# Minibinder design review: flagellin N-methylase

The target is flagellin N-methylase, a bacterial enzyme that methylates lysines on flagellin. The site considered here spans strands, helices and loops, and mixes hydrophobic side chains with charged ones.

Target sequence: MSLLIKETQLQRIIRKTGRNPVQCKCSLCKQQCHTPCLGTPQDILKIIEAGYKDRLAATEWYAGMIMGVIDIPVPMIQAKQEGDWCTFFKDGLCELHDSGLKPTEGKLSHHSIRIDNFKPSKSISWNVAKEWLNEENDEYILKICQAFNE

The binder is an 88-residue minibinder with four helices.

Starting sequence: MAEVRRLAAQIRELRRRISIEEGFLPVYLLSRRIVRLLSDDDIDEAFHLIAELLGVDVDAEGETDDAIVHEIRRKSGEAVRARDRAEQ

Backbone model:
Amino acid sequence: MSLLIKETQLQRIIRKTGRNPVQCKCSLCKQQCHTPCLGTPQDILKIIEAGYKDRLAATEWYAGMIMGVIDIPVPMIQAKQEGDWCTFFKDGLCELHDSGLKPTEGKLSHHSIRIDNFKPSKSISWNVAKEWLNEENDEYILKICQAFNE
Amino acid sequence: MAEVRRLAAQIRELRRRISIEEGFLPVYLLSRRIVRLLSDDDIDEAFHLIAELLGVDVDAEGETDDAIVHEIRRKSGEAVRARDRAEQ
Repeated sequence: MSLLIKETQLQRIIRKTGRNPVQCKCSLCKQQCHTPCLGTPQDILKIIEAGYKDRLAATEWYAGMIMGVIDIPVPMIQAKQEGDWCTFFKDGLCELHDSGLKPTEGKLSHHSIRIDNFKPSKSISWNVAKEWLNEENDEYILKICQAFNE
Repeated sequence: MAEVRRLAAQIRELRRRISIEEGFLPVYLLSRRIVRLLSDDDIDEAFHLIAELLGVDVDAEGETDDAIVHEIRRKSGEAVRARDRAEQ
């Protein structure tokens, strides 16, 4: 009966990337927080609902630079960059850690995943960005846009 | 690739004329069309190309693929800001 439970955005990324949730405080995991960890539309809606809307901004995330020749933006709403750090990064840890609101990129392990060839299409960052272009998430996108039009 | 470039030009033109909030949905729909034209191999090739342009070593010893992508993101942001300053 429960076998038809819809896959969450996080579960889809875990499946596509092979990365699993971890609670790691090593220097490599902390380095991620120099740039805002990317959240799926579901992550961002939860952060808005928790009252942190003012810490978020629409971003022209550098998708076009990723393509190298063609500017292809991946429009997202993400945590603000404040100087050299994410707005939520305090004292070496994310403010969202204990509330369970940590964005997907911050929840998943980046450790020891090395394939013989560099495979950025399997990276956490790219797969989170793809959720912002996934029509299955249109209801989340619309709710987020409505929140920012208020 | 010609179609991808045409759609990207439409997105750039749209973004110059309306706010990011007002343009979010139209840009989202256009970007989705572009990305649907690209395979995982196209994405991998694009990241390799941008890594070369940014001077990011994709074979750096002791680095994970996600750490390398994260560095590409960081340097890409710097390059975009530098380009925007030069266009003033």

Every structure and effect on binding described here is computed, and none is measured. Each design mutates the template, meaning the best binder so far, and is compared with it.

## The inner faces of helices 4 and 3

For Arg73→Ser, the predicted verdict is a gain. In helix 4, the arginine lies against the target's Leu38 and Trp61 and forms a salt bridge with its Glu105. Serine gives up the bridge and the leucine contact, but hydrogen-bonds to target Trp61 and the backbone of Tyr62. A short polar group may let the helix sit more snugly on this strand. This design becomes the template.

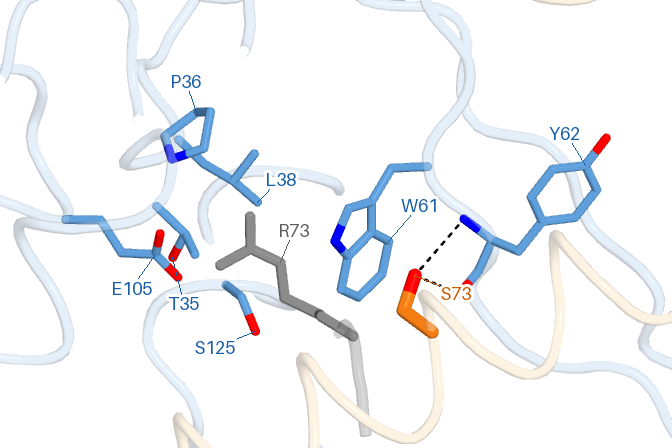
Arg73→Ser, with the old side chain in gray, the new one in orange, and target residues including Leu38, Trp61, Tyr62 and Glu105 in blue. In every panel, a dashed line is a polar contact in that particular model; the description keeps to bonds found in a majority of the models.

Built from that template, the Ile50→Ala variant is predicted to be the stronger binder. Either residue at this helix 3 position touches target Gly64 and Met65, but with alanine the binder's Met1 and Leu53 also reach target Met67 and Gly68, respectively. Less bulk probably lets this target loop settle closer. The mutation is carried forward.

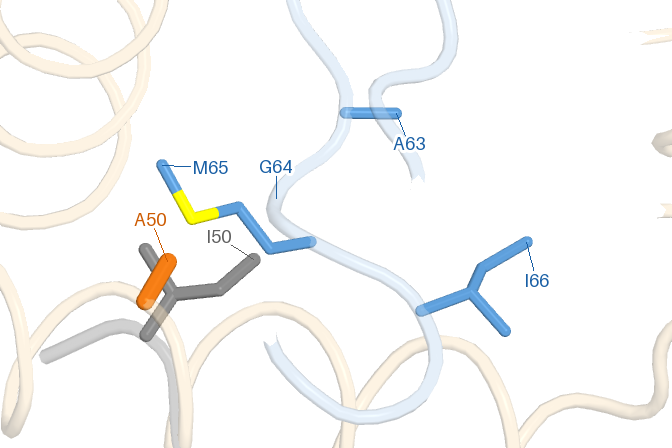
Ile50→Ala beside target Ala63, Gly64, Met65 and Ile66.

## Helix 1, mid-helix 3 and the loop before helix 4

Per the model, Arg5→Ile probably leaves recognition of the target intact. This helix 1 position trades contact with target Ile70 for contact with Met67, apparently an even exchange. The template keeps its arginine.

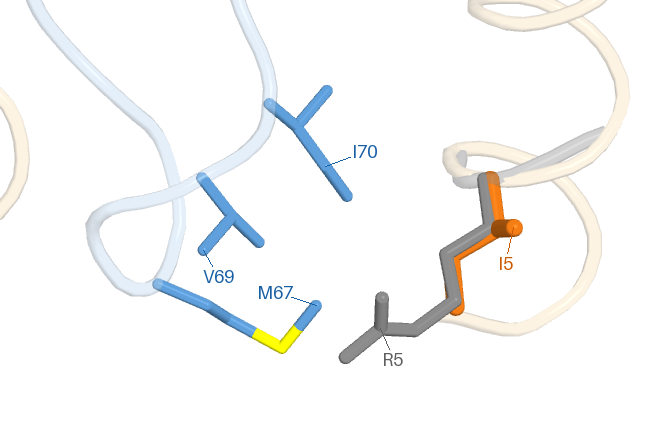
Arg5→Ile near target Met67, Val69 and Ile70.

With Gly62→Tyr, predicted binding suffers. The loop glycine only grazes target Leu28 and Gln31, and tyrosine does little more at Arg114. Elsewhere, two hydrogen bonds to the target backbone appear, while binder Leu25 loses packing and binder Arg32 loses its salt bridge to target Glu135. The loop may need glycine's flexibility, though the local contacts do not settle the cause.

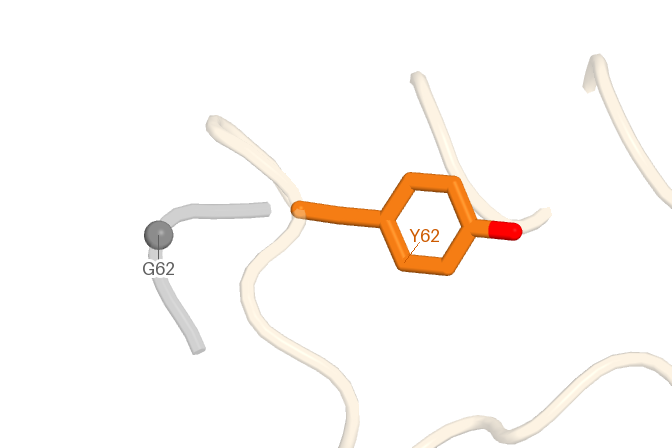
Gly62→Tyr, with the old binder laid onto the new pose and no target residue near enough to draw.

The Phe47→Ile variant is expected to lose affinity. From helix 3, phenylalanine spans the target's Trp61, Ala63, Gly64 and Pro120. Isoleucine keeps only Pro120 and adds Ile66, suggesting that a shorter, branched side chain cannot fill the space the ring occupies. Phenylalanine stays.

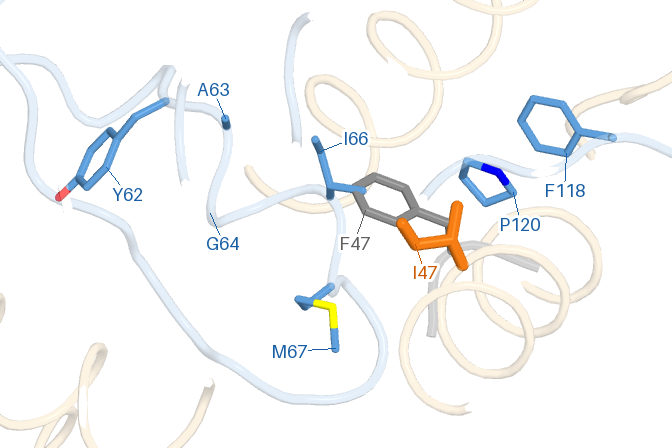
Phe47→Ile among target residues including Ala63, Gly64, Ile66 and Pro120.

For Glu63→Ala, the computed verdict is neutral. The glutamate merely brushes target Ile115 and alanine has no lasting contact, so there seems to be little to lose locally. The template is unchanged.

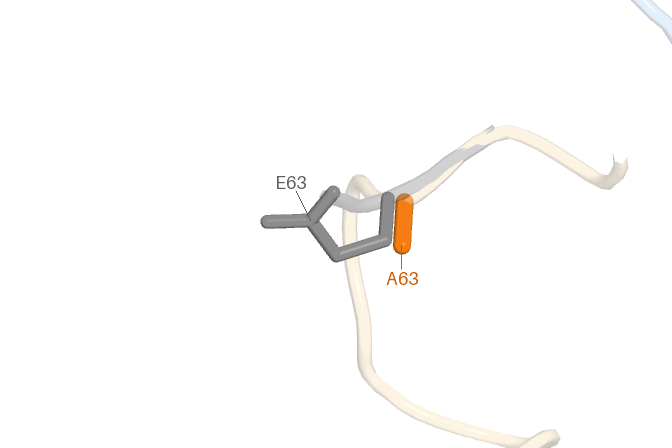
Glu63→Ala, with no target residue close enough to show.

The Glu63→Asp variant, made from the same template, is modelled as the weaker binder. Aspartate likewise finds no steady partner, and the binder's Met1 and Leu25 lose contact with target Ile66 and Leu142, respectively. The bridge from binder Arg32 to target Glu135 also goes, but it does so with alanine too. Contacts at the mutated position do not explain the difference.

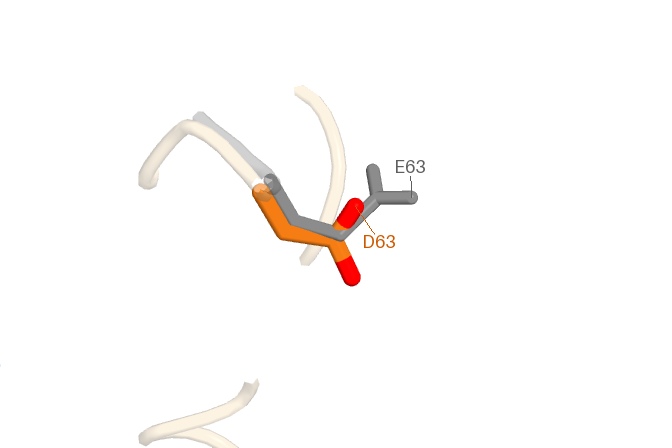
Glu63→Asp, with no target residue within drawing distance.

## Helix 2 and the strand around target Trp61

According to the model, Tyr28→Arg/Ser76→Thr probably enhances recognition. In helix 2, tyrosine rests on target Trp132, Leu133 and Ile141 and hydrogen-bonds to Asp138. Arginine forms a salt bridge with that aspartate, hydrogen-bonds to the backbone of target Trp132 and Asn134, and lies against Pro75 and Ile141. Its charged tip appears well suited to this cluster of oxygen atoms.

In helix 4, threonine's extra methyl group accompanies firmer contact with target Tyr62 and Met65, which serine only skims. Neither mutation is tested alone, so the credit cannot be divided. Both enter the template.

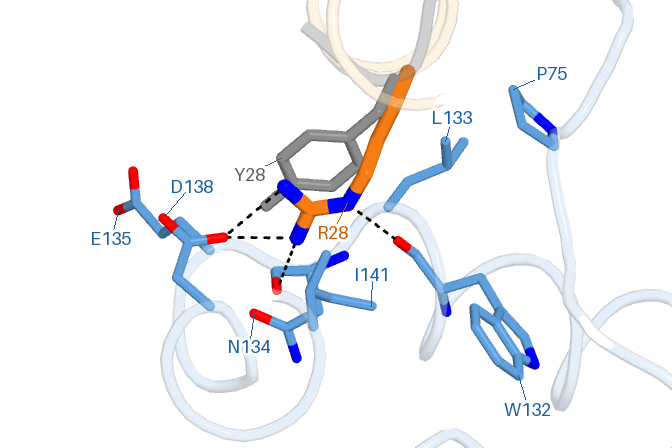
Tyr28→Arg with target residues including Trp132, Asn134, Asp138 and Ile141.

In the case of Arg15→Met/Ser73→Arg, modelled binding suffers. Binder Arg15 forms a salt bridge with target Glu60 and a hydrogen bond with Tyr62, and methionine makes neither. Arginine at binder position 73 still touches target Trp61 but lacks serine's bond to the Tyr62 backbone. Either loss could account for the decline, and the pair is dropped.

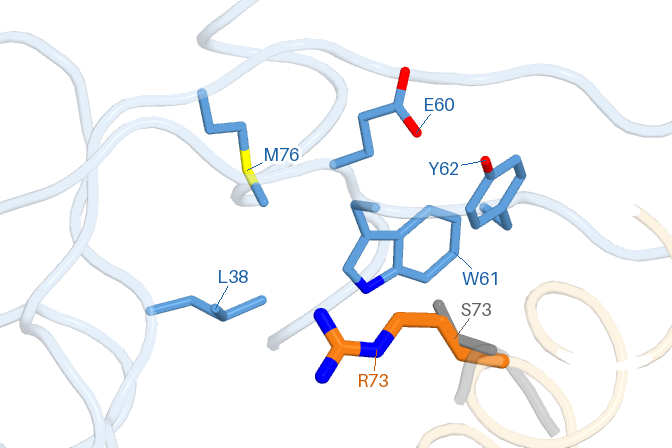
Ser73→Arg beside target Leu38, Glu60, Trp61, Tyr62 and Met76.

## Helices 3 and 1 against the target's loops and strands

The His48→Asn variant is expected to keep the template's affinity. Histidine leans on target Phe118 and hydrogen-bonds to its backbone, whereas asparagine hardly reaches Phe118 or Pro120. Those contacts seem dispensable, perhaps because several other binder residues also cover that ring. The template retains histidine.

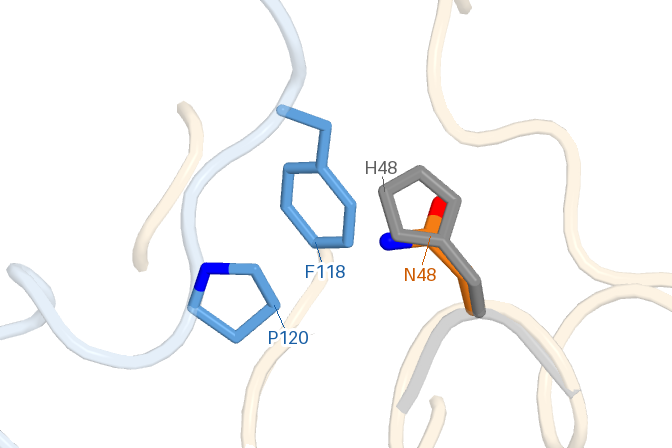
His48→Asn next to target Phe118 and Pro120.

For Arg15→Phe, the predicted verdict is a loss. The salt bridge to target Glu60 and the hydrogen bond to Tyr62 vanish, and the ring finds no stable contact. A new bridge from binder Arg12 to target Asp71 does not make up the difference. This single mutation supports the inference that Arg15's polar contacts matter.

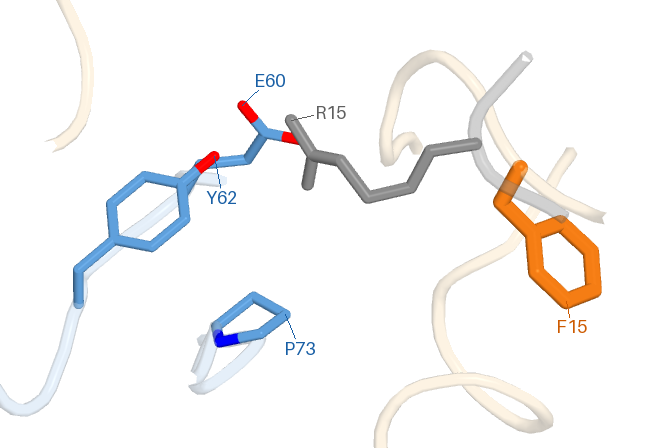
Arg15→Phe near target Glu60, Tyr62 and Pro73.

Set against the template, the Ala46→Leu variant is computed to be the weaker binder. Alanine nestles against target Gly64, Met65 and Ile66, with a main-chain hydrogen bond to Met65. Leucine retains only the Ile66 contact, and the binder's Met1, Leu38 and Leu49 also lose contacts with that loop. The added bulk probably pushes the loop away.

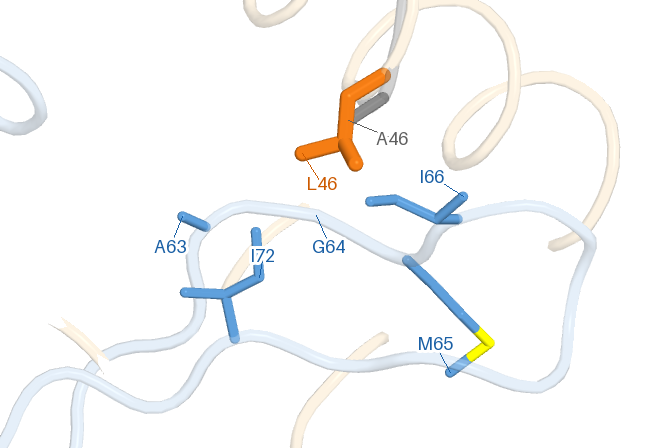
Ala46→Leu beside target residues including Gly64, Met65 and Ile66.

## The rim near target Cys145 and positions along helices 3 and 4

Per the model, Leu25→Phe probably leaves recognition as it is. Leucine in helix 2 touches target Cys145, and phenylalanine adds Ile141 and Leu142. The wider hydrophobic contact brings no clear benefit, so leucine stays.

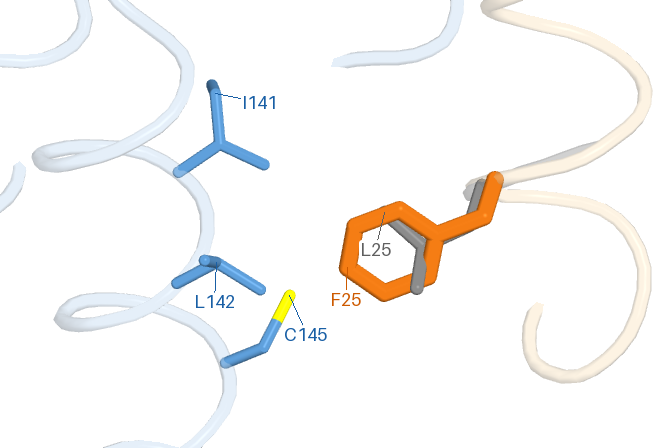
Leu25→Phe with target Ile141, Leu142 and Cys145.

As for Gly77→Glu, predicted binding is unaffected. Glutamate rests against target Tyr62, which glycine scarcely meets, but forms no salt bridge or hydrogen bond. This helix 4 position seems to have room to spare, and the template is unchanged.

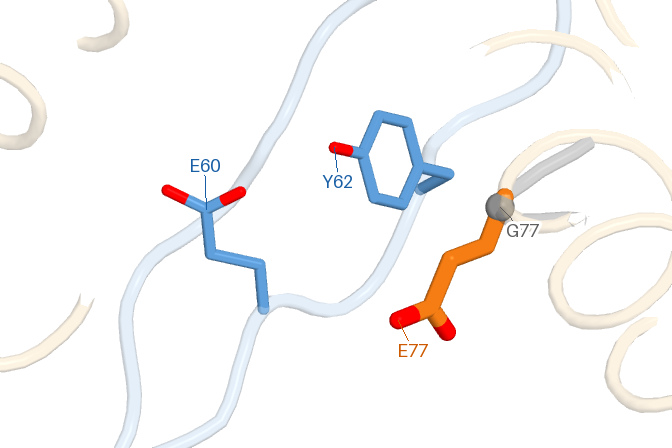
Gly77→Glu near target Glu60 and Tyr62.

The Leu25→Trp/Val69→His variant is predicted to lose affinity. Tryptophan reaches the same target residues as the tolerated phenylalanine. Histidine keeps valine's contacts with target Phe118, Pro120 and Ser123 but loses Trp61. A larger polar ring may fit poorly in this mostly hydrophobic spot, although the design does not separate the two mutations.

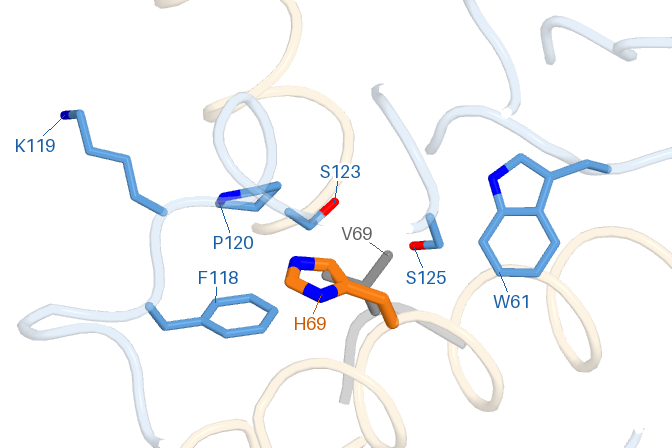
Val69→His among target residues including Trp61, Phe118, Pro120 and Ser123.

For Glu21→Phe/Ala46→Tyr, the modelled verdict is a loss. Where glutamate only grazes target Ala58, phenylalanine contacts Ala58, Ile77, Cys145 and Phe148. Tyrosine preserves the main-chain bond to target Met65 but loses Gly64. Crowding at binder position 46 would agree with the leucine result, yet helix 2 also loses contacts made by Leu25 and Val27, so either mutation may be responsible.

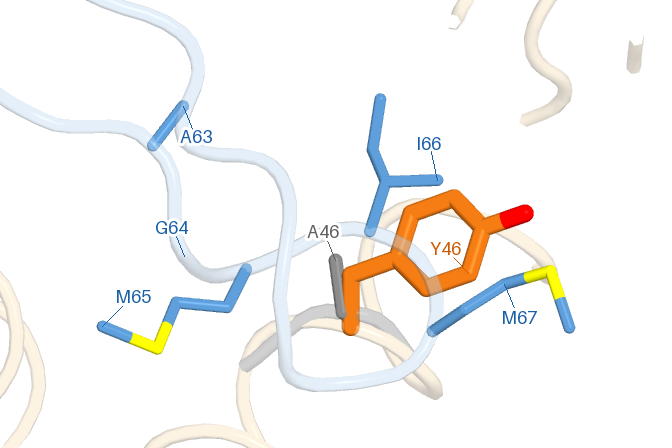
Ala46→Tyr beside the target loop from Ala63 to Met67.

Built from the template, the Leu53→Glu/Ser73→Arg variant is the weaker binder in the prediction. Glutamate gives up leucine's contact with target Gly68, and binder Ala46 loses its hold on target Met65. Arginine meets target Leu38 and Trp61 but again lacks the bond to the Tyr62 backbone. The result fits the earlier preference for serine, and leaves the glutamate's own effect unknown.

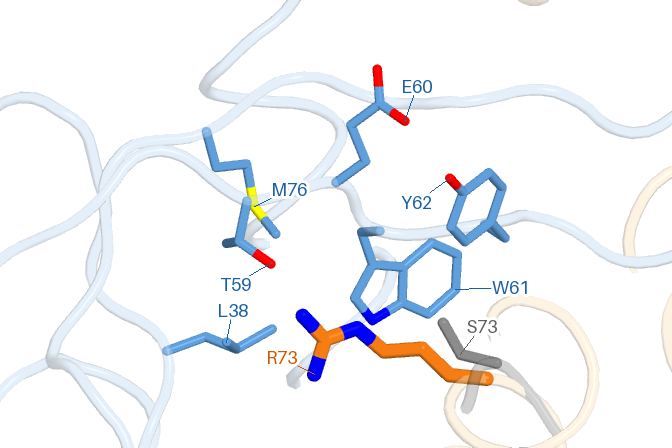
Ser73→Arg with target residues including Leu38, Trp61 and Tyr62.

## The interface as a whole

The best design carries Tyr28→Arg/Ile50→Ala/Arg73→Ser/Ser76→Thr. It is predicted to bind far better than the starting design, and its interface is modelled with confidence.

Final sequence: MAEVRRLAAQIRELRRRISIEEGFLPVRLLSRRIVRLLSDDDIDEAFHLAAELLGVDVDAEGETDDAIVHEISRKTGEAVRARDRAEQ

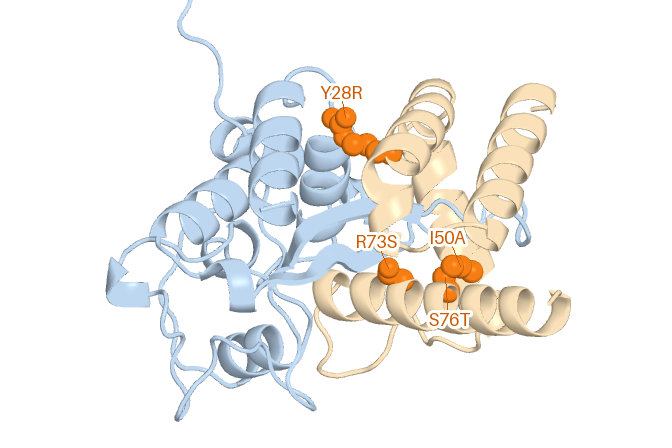
The whole final complex, with the target in pale blue, the binder in pale orange, and side chains that differ from the start as orange spheres.

The predictions favor small side chains where the binder meets the target's Trp61 to Ile66 stretch: alanine at binder positions 46 and 50, and a hydrogen-bonding serine at 73. They favor the aromatic binder Phe47 between target Trp61 and Pro120, and binder Arg15 opposite target Glu60. The binder's Arg28, facing target Asp138, and Thr76 are supported as a pair, while the case for a compact hydrophobic residue at 69 is more tentative. The binder's Phe24, Asp44, Asp66 and His70 also make extensive modelled contacts, but remain untested.

Binder positions 5, 25, 48 and 77 each tolerate a substitution without predicted gain, so extra contact alone is a poor guide. The predictions argue against bulk at 46 or 50, arginine at 73, a hydrophobic replacement for Arg15 and isoleucine in place of Phe47. They also disfavor tyrosine at 62 and aspartate at 63, even though those loop positions have little contact with the target.